# Design review: a minibinder for a PolC-type DNA polymerase III

## The starting design

The starting design was a 69-residue, two-helix minibinder set against the PolC-type DNA polymerase III of Candidatus Accumulibacter, whose sequence here may represent just one domain.

Target sequence: MVGHPGREIAQSLARPRTGPGPVIPARLACIALETTGANPLRDRITRIDVLEAEGDRVSTWSTLVNPQRPIPEFIQKLNGIRNETVVDAPPFAQVAAELADRLHGRLLIARHARLNYGFVKSEFQRLGKSFRADVLCTVRLSRKLFPVHQKHKLDSLMIRHDLHDPS

Starting binder: MSRRRRRDRRQARRMRIEAMADLIVLADFLKAELKNGGLSPEARREVREALRFIERIIRAMKKQAKRAQ

Structure prediction before any mutation:
Amino acid sequence: MVGHPGREIAQSLARPRTGPGPVIPARLACIALETTGANPLRDRITRIDVLEAEGDRVSTWSTLVNPQRPIPEFIQKLNGIRNETVVDAPPFAQVAAELADRLHGRLLIARHARLNYGFVKSEFQRLGKSFRADVLCTVRLSRKLFPVHQKHKLDSLMIRHDLHDPS
Amino acid sequence: MSRRRRRDRRQARRMRIEAMADLIVLADFLKAELKNGGLSPEARREVREALRFIERIIRAMKKQAKRAQ
Repeated sequence: MVGHPGREIAQSLARPRTGPGPVIPARLACIALETTGANPLRDRITRIDVLEAEGDRVSTWSTLVNPQRPIPEFIQKLNGIRNETVVDAPPFAQVAAELADRLHGRLLIARHARLNYGFVKSEFQRLGKSFRADVLCTVRLSRKLFPVHQKHKLDSLMIRHDLHDPS
Repeated sequence: MSRRRRRDRRQARRMRIEAMADLIVLADFLKAELKNGGLSPEARREVREALRFIERIIRAMKKQAKRAQ
């Protein structure tokens, strides 16, 4: 059996748990990370951003994280999080319980969900703890909506909703 | 405004833009699922309810961003 994000969402949408079943739970979390590099097994988290949605309420939670290792210079320049920015930040161990509580029972939404999930899972594993969550990768969804040769449609959608990075 | 405060404001805005983009993609996916057929009447109802929820969240985020200006 082979699953992929679009099909898994459709199956979740149609599959009941104890009745018709929830399609998208009423509790979501959008998660974004900054890290010291691209390898969840070797690199460490330096910032966590969570947007929590439930009902019509939206709230955010953010924290810097001390990765307990030097950040490569090109990474510091890329995202603006420098060694001195995180030297006094809590290490992951100190934020782990709050993060777990905030993500509990929520569908995790992220652009690079497997990578972000991998980083979070690796950090919990370093503490001797397991972490599991349902994740939805919007990059994979957008590829199903806009095949590779139609990426301009995604750009048009972002413009229509007035989305841009002001930096 | 200090450099640290400007950086924090930029990071918060960027995170909200990225989250809203993710929710918009999800909304469009749900719309496409409704058009493709093959869903039972119950599943179609659930997808419509999810779509309404996602659209409410997007609107709420836009209101919050406007107030933060």

Helix 1 of the binder ran across the target's strands and alongside its helices. Binder M15, A19 and L23 lay on the strand surface around target C30 and L51, while D22 formed a salt bridge with target R111 and a hydrogen bond with T138. Further along, binder I24, V25 and F29 met the helical face that includes target L141, L145 and L157. Helix 2 ran back from target V23 and I24 to the hairpin around D56 and V58.

All structures and binding outcomes here were computed, and none was measured. Each trial was built on, and compared with, the best design so far, called the incumbent. Changes always refer to binder residues.

## The target's helical face and hairpin

Trial 1 combined F29->Y in helix 1 with A60->V in helix 2. F29 had rested against target L141 and L145, and A60 had only grazed target D56 and V58. With both changes in place, predicted binding rose sharply, and the variant became the incumbent. Y29 lay against target L13, L141 and K144, while V60 settled onto D56 and V58. Tyrosine may suit a partly exposed edge, and valine may have filled a gap left by alanine, but their contributions were not separated.

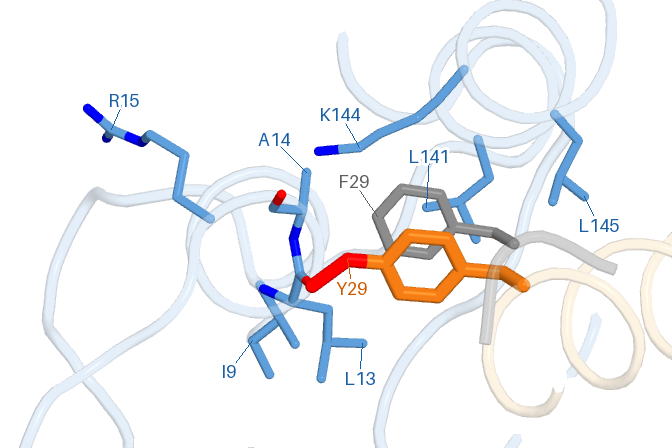
F29->Y near target L13, L141, K144 and L145, with the old side chain gray, the new one orange and target residues blue. Here and below, any dashes link polar atoms that lie close in one sampled model; only those that persist from model to model count as bonds in the text.

Trial 2 paired R14->Q with M61->D. R14 had no consistent partner, whereas M61 covered target L51 and V58. The computed verdict was worse binding, and the incumbent stayed. Q14 also found no partner, and D61 hardly reached either hydrophobic residue. Despite a new salt bridge from binder R56 to target D56, putting a short, charged side chain over a nonpolar patch was the likely cost.

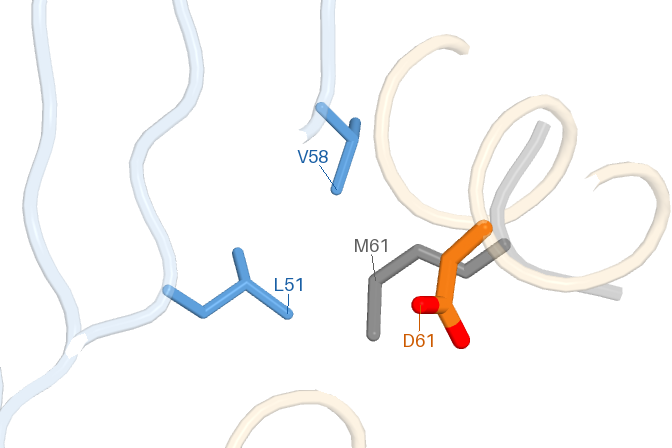
M61->D beside target L51 and V58.

Trial 3 made L30->Y and Q64->M. L30 had leaned on target I24, and Q64 had hydrogen-bonded to the backbone of target V58. Following these changes, the target was predicted to be bound less well than by the incumbent. Y30 only brushed I24, M64 touched V58 without the hydrogen bond, and binder V60 lost contact with target D56. Any of these losses could have mattered.

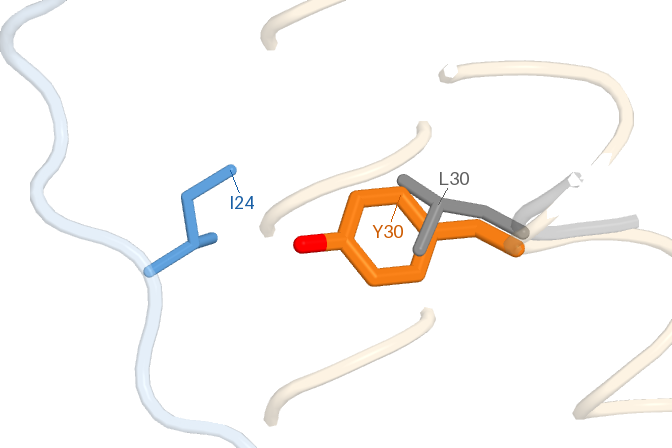
L30->Y beside target I24.

Trial 4 introduced D22->N and V60->Y. D22 had sat against target I109 and T138, hydrogen-bonding to the latter, and V60 had contacted target D56 and V58. In silico, affinity declined steeply relative to the incumbent. N22 kept those contacts but gave up the negative charge near target R111. Y60 retained only V58, and neighbouring binder I57 and M61 lost contacts with the hairpin. Crowding by the ring, loss of charge or both could explain the drop.

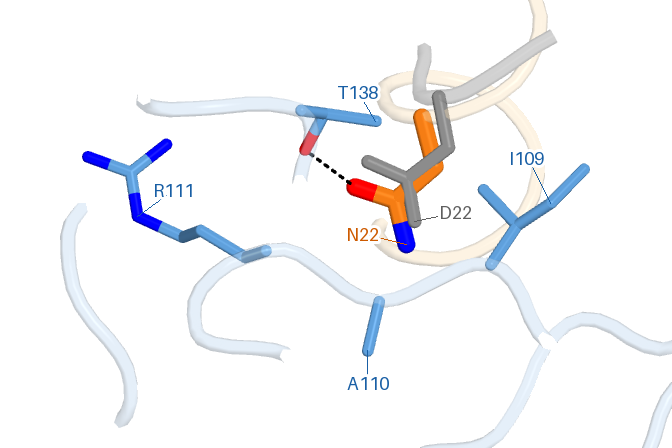
D22->N among target I109, A110, R111 and T138.

Trial 5 made the single change L30->I, at the leucine resting on target I24. Carrying it, the design was probably a weaker binder than the incumbent. I30 made only marginal contact with I24. Since tyrosine had also lost this contact, leucine's particular reach and shape seemed to matter more than hydrophobicity alone.

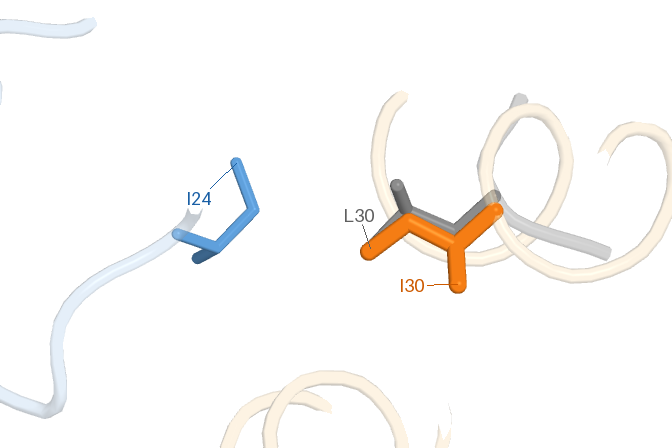
L30->I beside target I24.

## Around target R111 and the central strands

Trial 6 tested E18->D, shortening a side chain that lay against target R111 and formed a salt bridge with it. With the change in place, predicted binding stayed about level, and the incumbent was kept. D18 was nearly out of reach of R111, which suggested that this salt bridge contributed little.

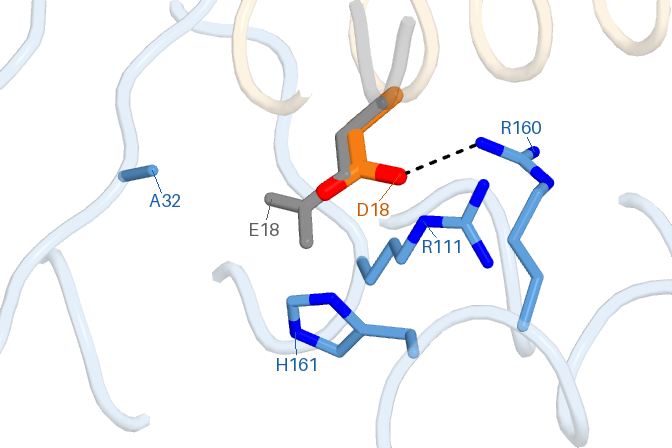
E18->D with target A32, R111, R160 and H161.

Trial 7 joined V25->L with E46->F. V25 had nestled against target T138, L141 and S142, while E46 had no regular partner in that model. The computed verdict was far worse binding. The variant could not be placed reliably on the target, so no new contacts could be read. Leucine may have fitted the site poorly, or an exposed phenylalanine may have disturbed helix 2.

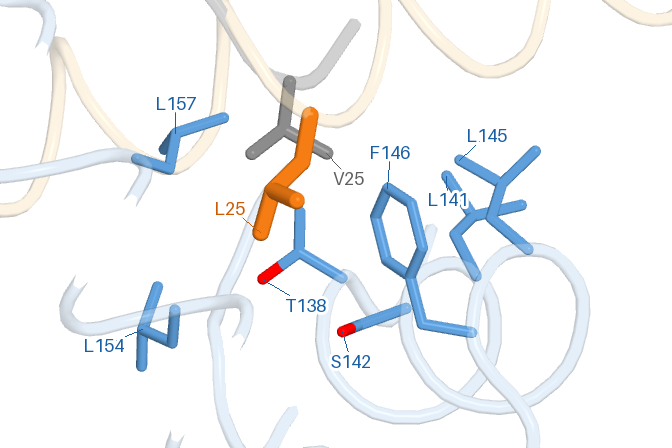
V25->L among target T138, L141, S142 and L154.

Trial 8 tried M61->F alone, at the methionine covering target L51 and V58. Following the change, the target was predicted to be bound much less well than by the incumbent. F61 still touched both residues, and salt bridges appeared elsewhere, so the contacts did not explain the decline. Taken with the aspartate variant, it suggested a need for a nonpolar side chain more flexible than a ring.

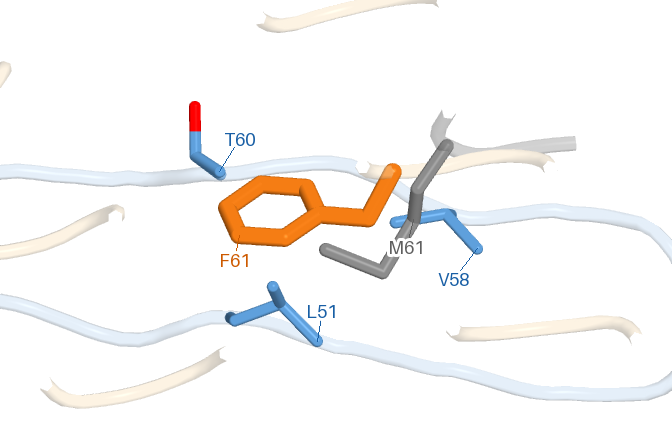
M61->F against target L51, V58 and T60.

Trial 9 combined R7->S and A19->W. R7 had skimmed target L64 and T85, and A19 had faced target C30 and L51. In silico, affinity was on par with the incumbent, which remained. S7 had no lasting contact, while W19 spread over target C30, A32, D49, V50 and L51. The binder shifted, however, drawing its M15 away from target L51 and T60, and its V25 from T138. The tryptophan apparently traded existing contacts for new ones.

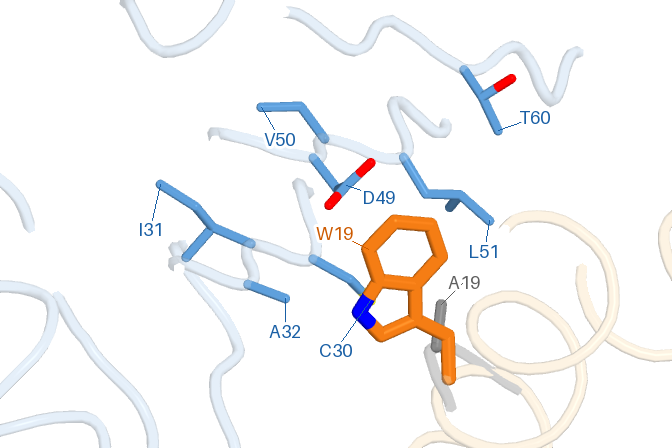
A19->W over target C30, A32, D49, V50 and L51.

Trial 10 paired R16->V with D22->K. R16 had lightly touched target L51, V58 and T60, and D22 had held its place at target I109 and T138. Carrying both changes, the design was probably a far weaker binder than the incumbent. No dependable binding position emerged. A positive charge beside target R111 was a plausible cause, although valine's low helix propensity may have contributed.

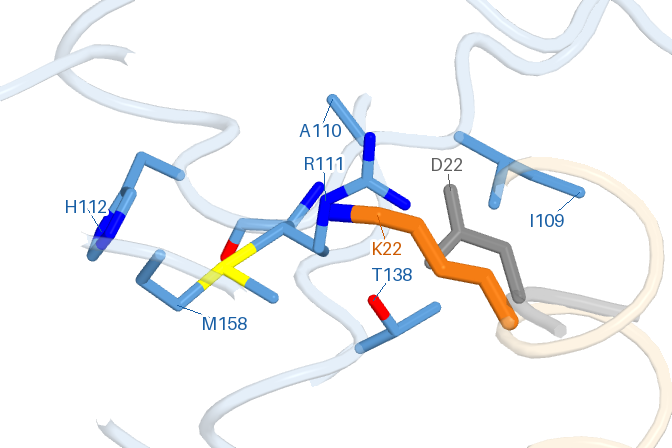
D22->K near target I109, R111 and T138, with the variant laid onto the earlier design's pose.

## The middle of helix 1 and its surroundings

Trial 11 made D28->A, at an aspartate that only grazed target L145. With alanine in place, predicted binding rose, and this variant became the incumbent. A28 lightly touched target L145 and L157, and binder K62 gained a hydrogen bond to target H161. With so little new packing, the benefit probably came from removing a charge beside leucines, or from alanine's preference for helices.

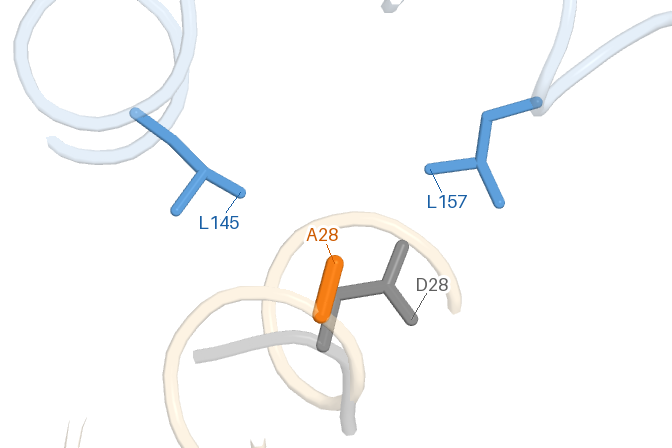
D28->A near target L145 and L157.

Trial 12 combined L26->A and I58->V. L26 had lain against target I24 and L136, whereas I58 had just reached target H161. The computed verdict was much poorer binding. A26 made only faint contact with target L136 and L141, V58 lost its partner, and binder A50 came away from target I24. Emptying the hydrophobic site at position 26 was the likelier cause, though it was not tested alone.

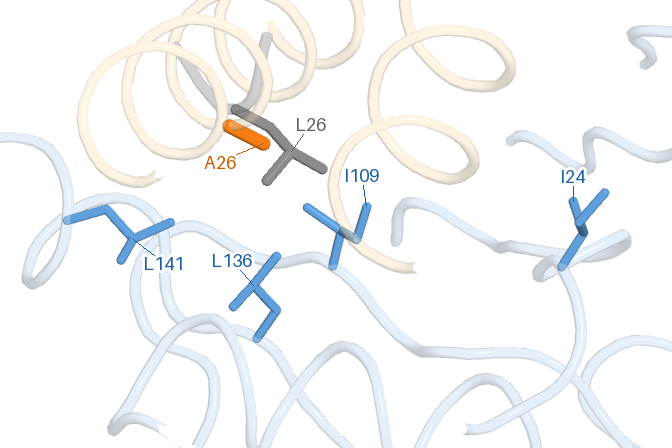
L26->A among target I24, I109, L136 and L141.

Trial 13 introduced D22->Y and A28->Q. In this incumbent, D22 had a salt bridge to target R111 as well as its I109 and T138 contacts, and A28 sat loosely by target L145 and L157. Following the changes, the target was predicted to be bound less well. Y22 extended to target C30 and A110 and hydrogen-bonded to the R111 backbone, while Q28 rested on L157. The wider contact may not have repaid the lost salt bridge and T138 hydrogen bond, but glutamine could also have undone alanine's benefit.

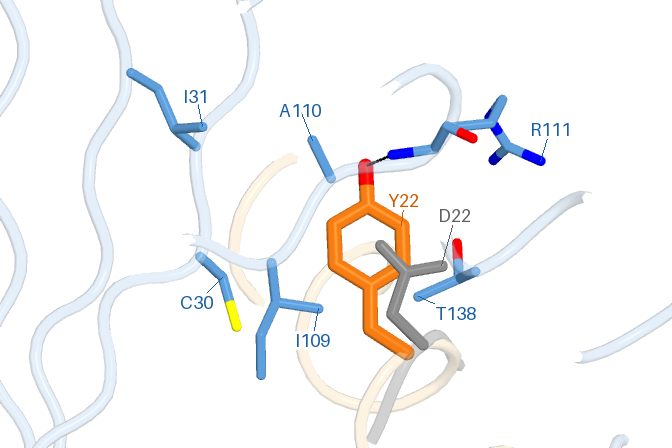
D22->Y among target C30, I109, A110, R111 and T138.

Trial 14 tested R56->T in helix 2, where the arginine leaned against target D56. In silico, affinity was comparable to that of the incumbent, which was kept. T56 preserved the contact, so a positive charge seemed unnecessary here.

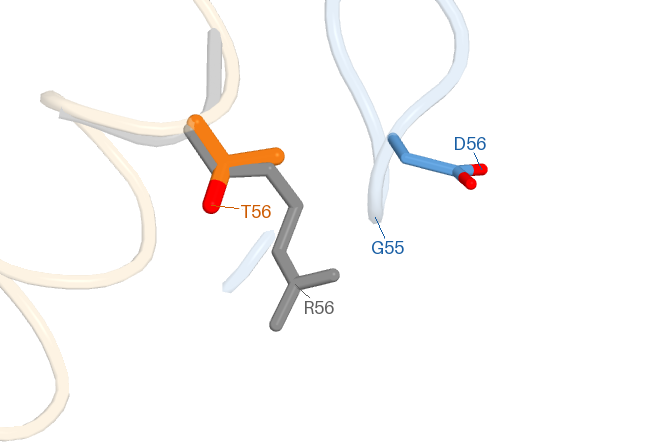
R56->T beside target G55 and D56.

Trial 15 made L26->F, enlarging the residue that met target I24 and L136. Carrying it, the design was probably neither a stronger nor a weaker binder, and the incumbent stood. F26 touched target P25, L107, I109 and L136, but no longer I24, and binder Y29 lost target L13. The site seemed to accept extra bulk without rewarding it.

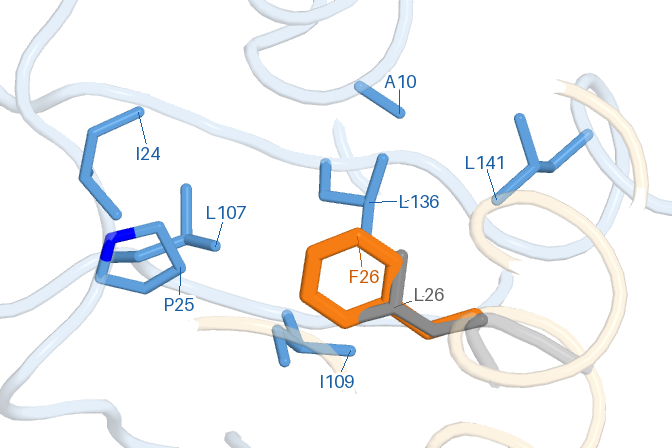
L26->F among target I24, P25, L107, I109 and L136.

Trial 16 made D22->R alone, replacing the aspartate bonded to target R111 and T138. With arginine in place, predicted binding fell. R22 touched target I109, A110 and T138 and hydrogen-bonded to the backbone of I31, but both original polar interactions were gone. Every substitution here had removed the negative charge and accompanied a decline, and this isolated change gave the clearest evidence that aspartate suited the site.

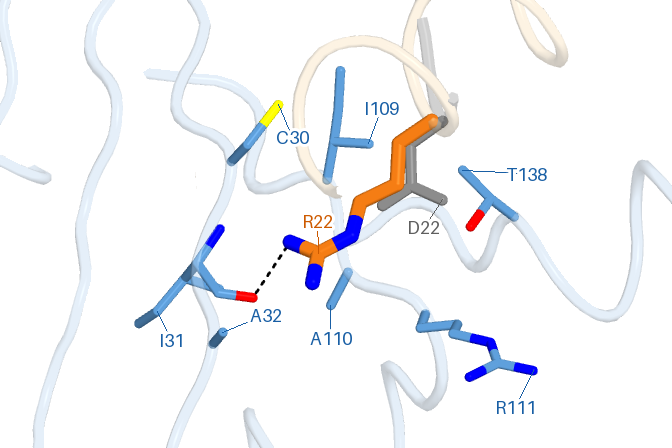
D22->R near target I31, I109, A110, R111 and T138.

Trial 17 combined V25->I and L26->I. V25 had contacted target L141 and S142, and L26 target I24 and L136. The computed verdict was improved binding, and the variant became the incumbent. I25 kept its partners and reached target L154 and M158, while I26 lay against target I109, L136 and T138. Unlike the leucine tried earlier, isoleucine at position 25 added length while keeping valine's branching near the backbone. That may have improved the fit, though neither change could be credited alone.

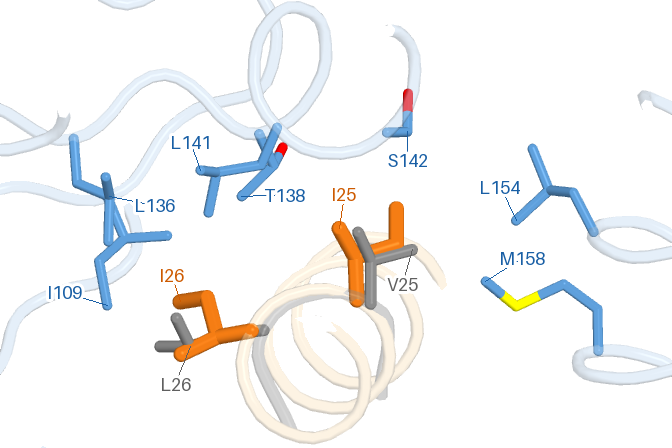
V25->I and L26->I among target I109, L136, T138, L141, S142, L154 and M158.

## The flanks at target D49 and R17

Trial 18 tried M15->V, at a methionine spanning target C30, D49, V50 and L51. Following the change, the target was predicted to be bound about as well as by the incumbent, which stayed. V15 kept only D49, while binder Q11 gained a hydrogen bond to that residue. Either this compensated, or the methionine's broad contact had been worth little.

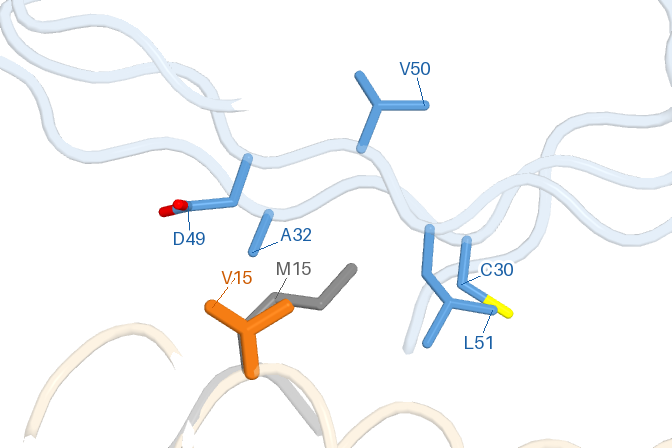
M15->V over target C30, A32, D49, V50 and L51.

Trial 19 made M15->V together with E46->Q. M15 had covered the same strand patch, and E46 had a salt bridge to target R17 and a hydrogen bond to the G21 backbone. In silico, affinity was on par with the incumbent, and neither change was carried forward. V15 and Q11 behaved as before, Q46 only skirted target G21, P22 and V23, and binder D8 lost its salt bridge to target R47. These peripheral charge pairs appeared dispensable, perhaps because water competes for them.

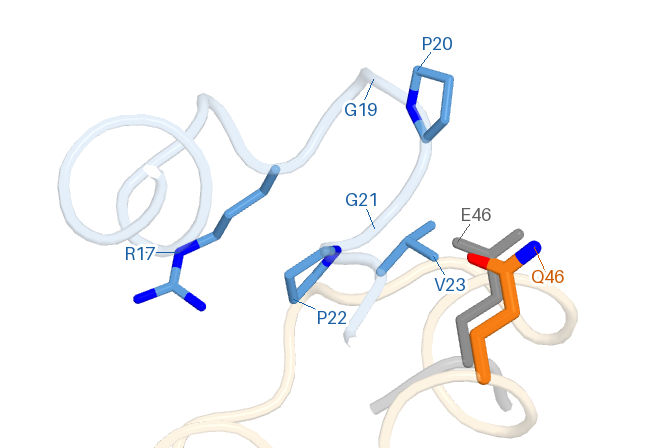
E46->Q beside target R17, G21, P22 and V23.

## What the target wants

The best design came from trial 17 and carried V25->I, L26->I, D28->A, F29->Y and A60->V. Its modelled interface was confident, and it was predicted to bind far better than the start.

Final binder: MSRRRRRDRRQARRMRIEAMADLIIIAAYLKAELKNGGLSPEARREVREALRFIERIIRVMKKQAKRAQ

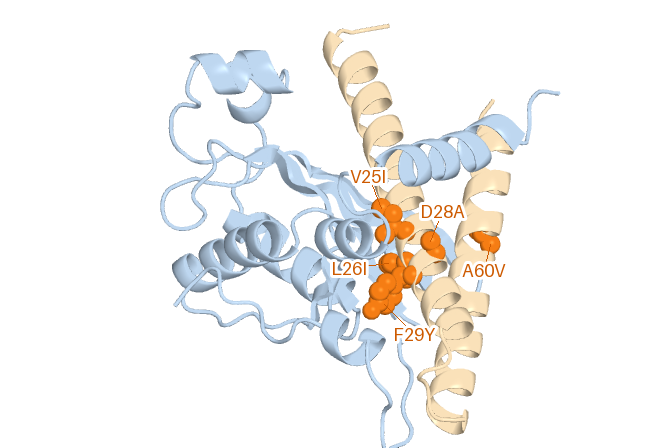
The whole final complex, with the target pale blue, the binder pale orange and side chains that differ from the start as orange spheres.

The predictions favored an interface centred on the middle of binder helix 1. Position 22 did best as aspartate, beside target R111 and T138. Positions 25 and 26 did best as a pair of isoleucines, filling the hydrophobic surface from target I109 and L136 to L154 and M158. Alanine suited position 28, tyrosine position 29 and leucine position 30. On helix 2, the predictions favored valine at 60 and flexible methionine at 61, over target V58 and L51. Glutamine at 64 supplied a backbone hydrogen bond, although its value, like that of the residues at 29 and 60, was never isolated.

The predictions argued against removing or reversing the charge at 22, a charge at 28, isoleucine at 30 and a ring at 61. Paired changes also cast doubt on leucine at 25, alanine at 26, tyrosine at 30 or 60, and aspartate at 61. Binder positions 15, 18, 19, 46 and 56 tolerated at least one substitution without predicted gain. Overall, well-fitted, medium-sized hydrophobic side chains around a central aspartate were favored over extra bulk or peripheral salt bridges.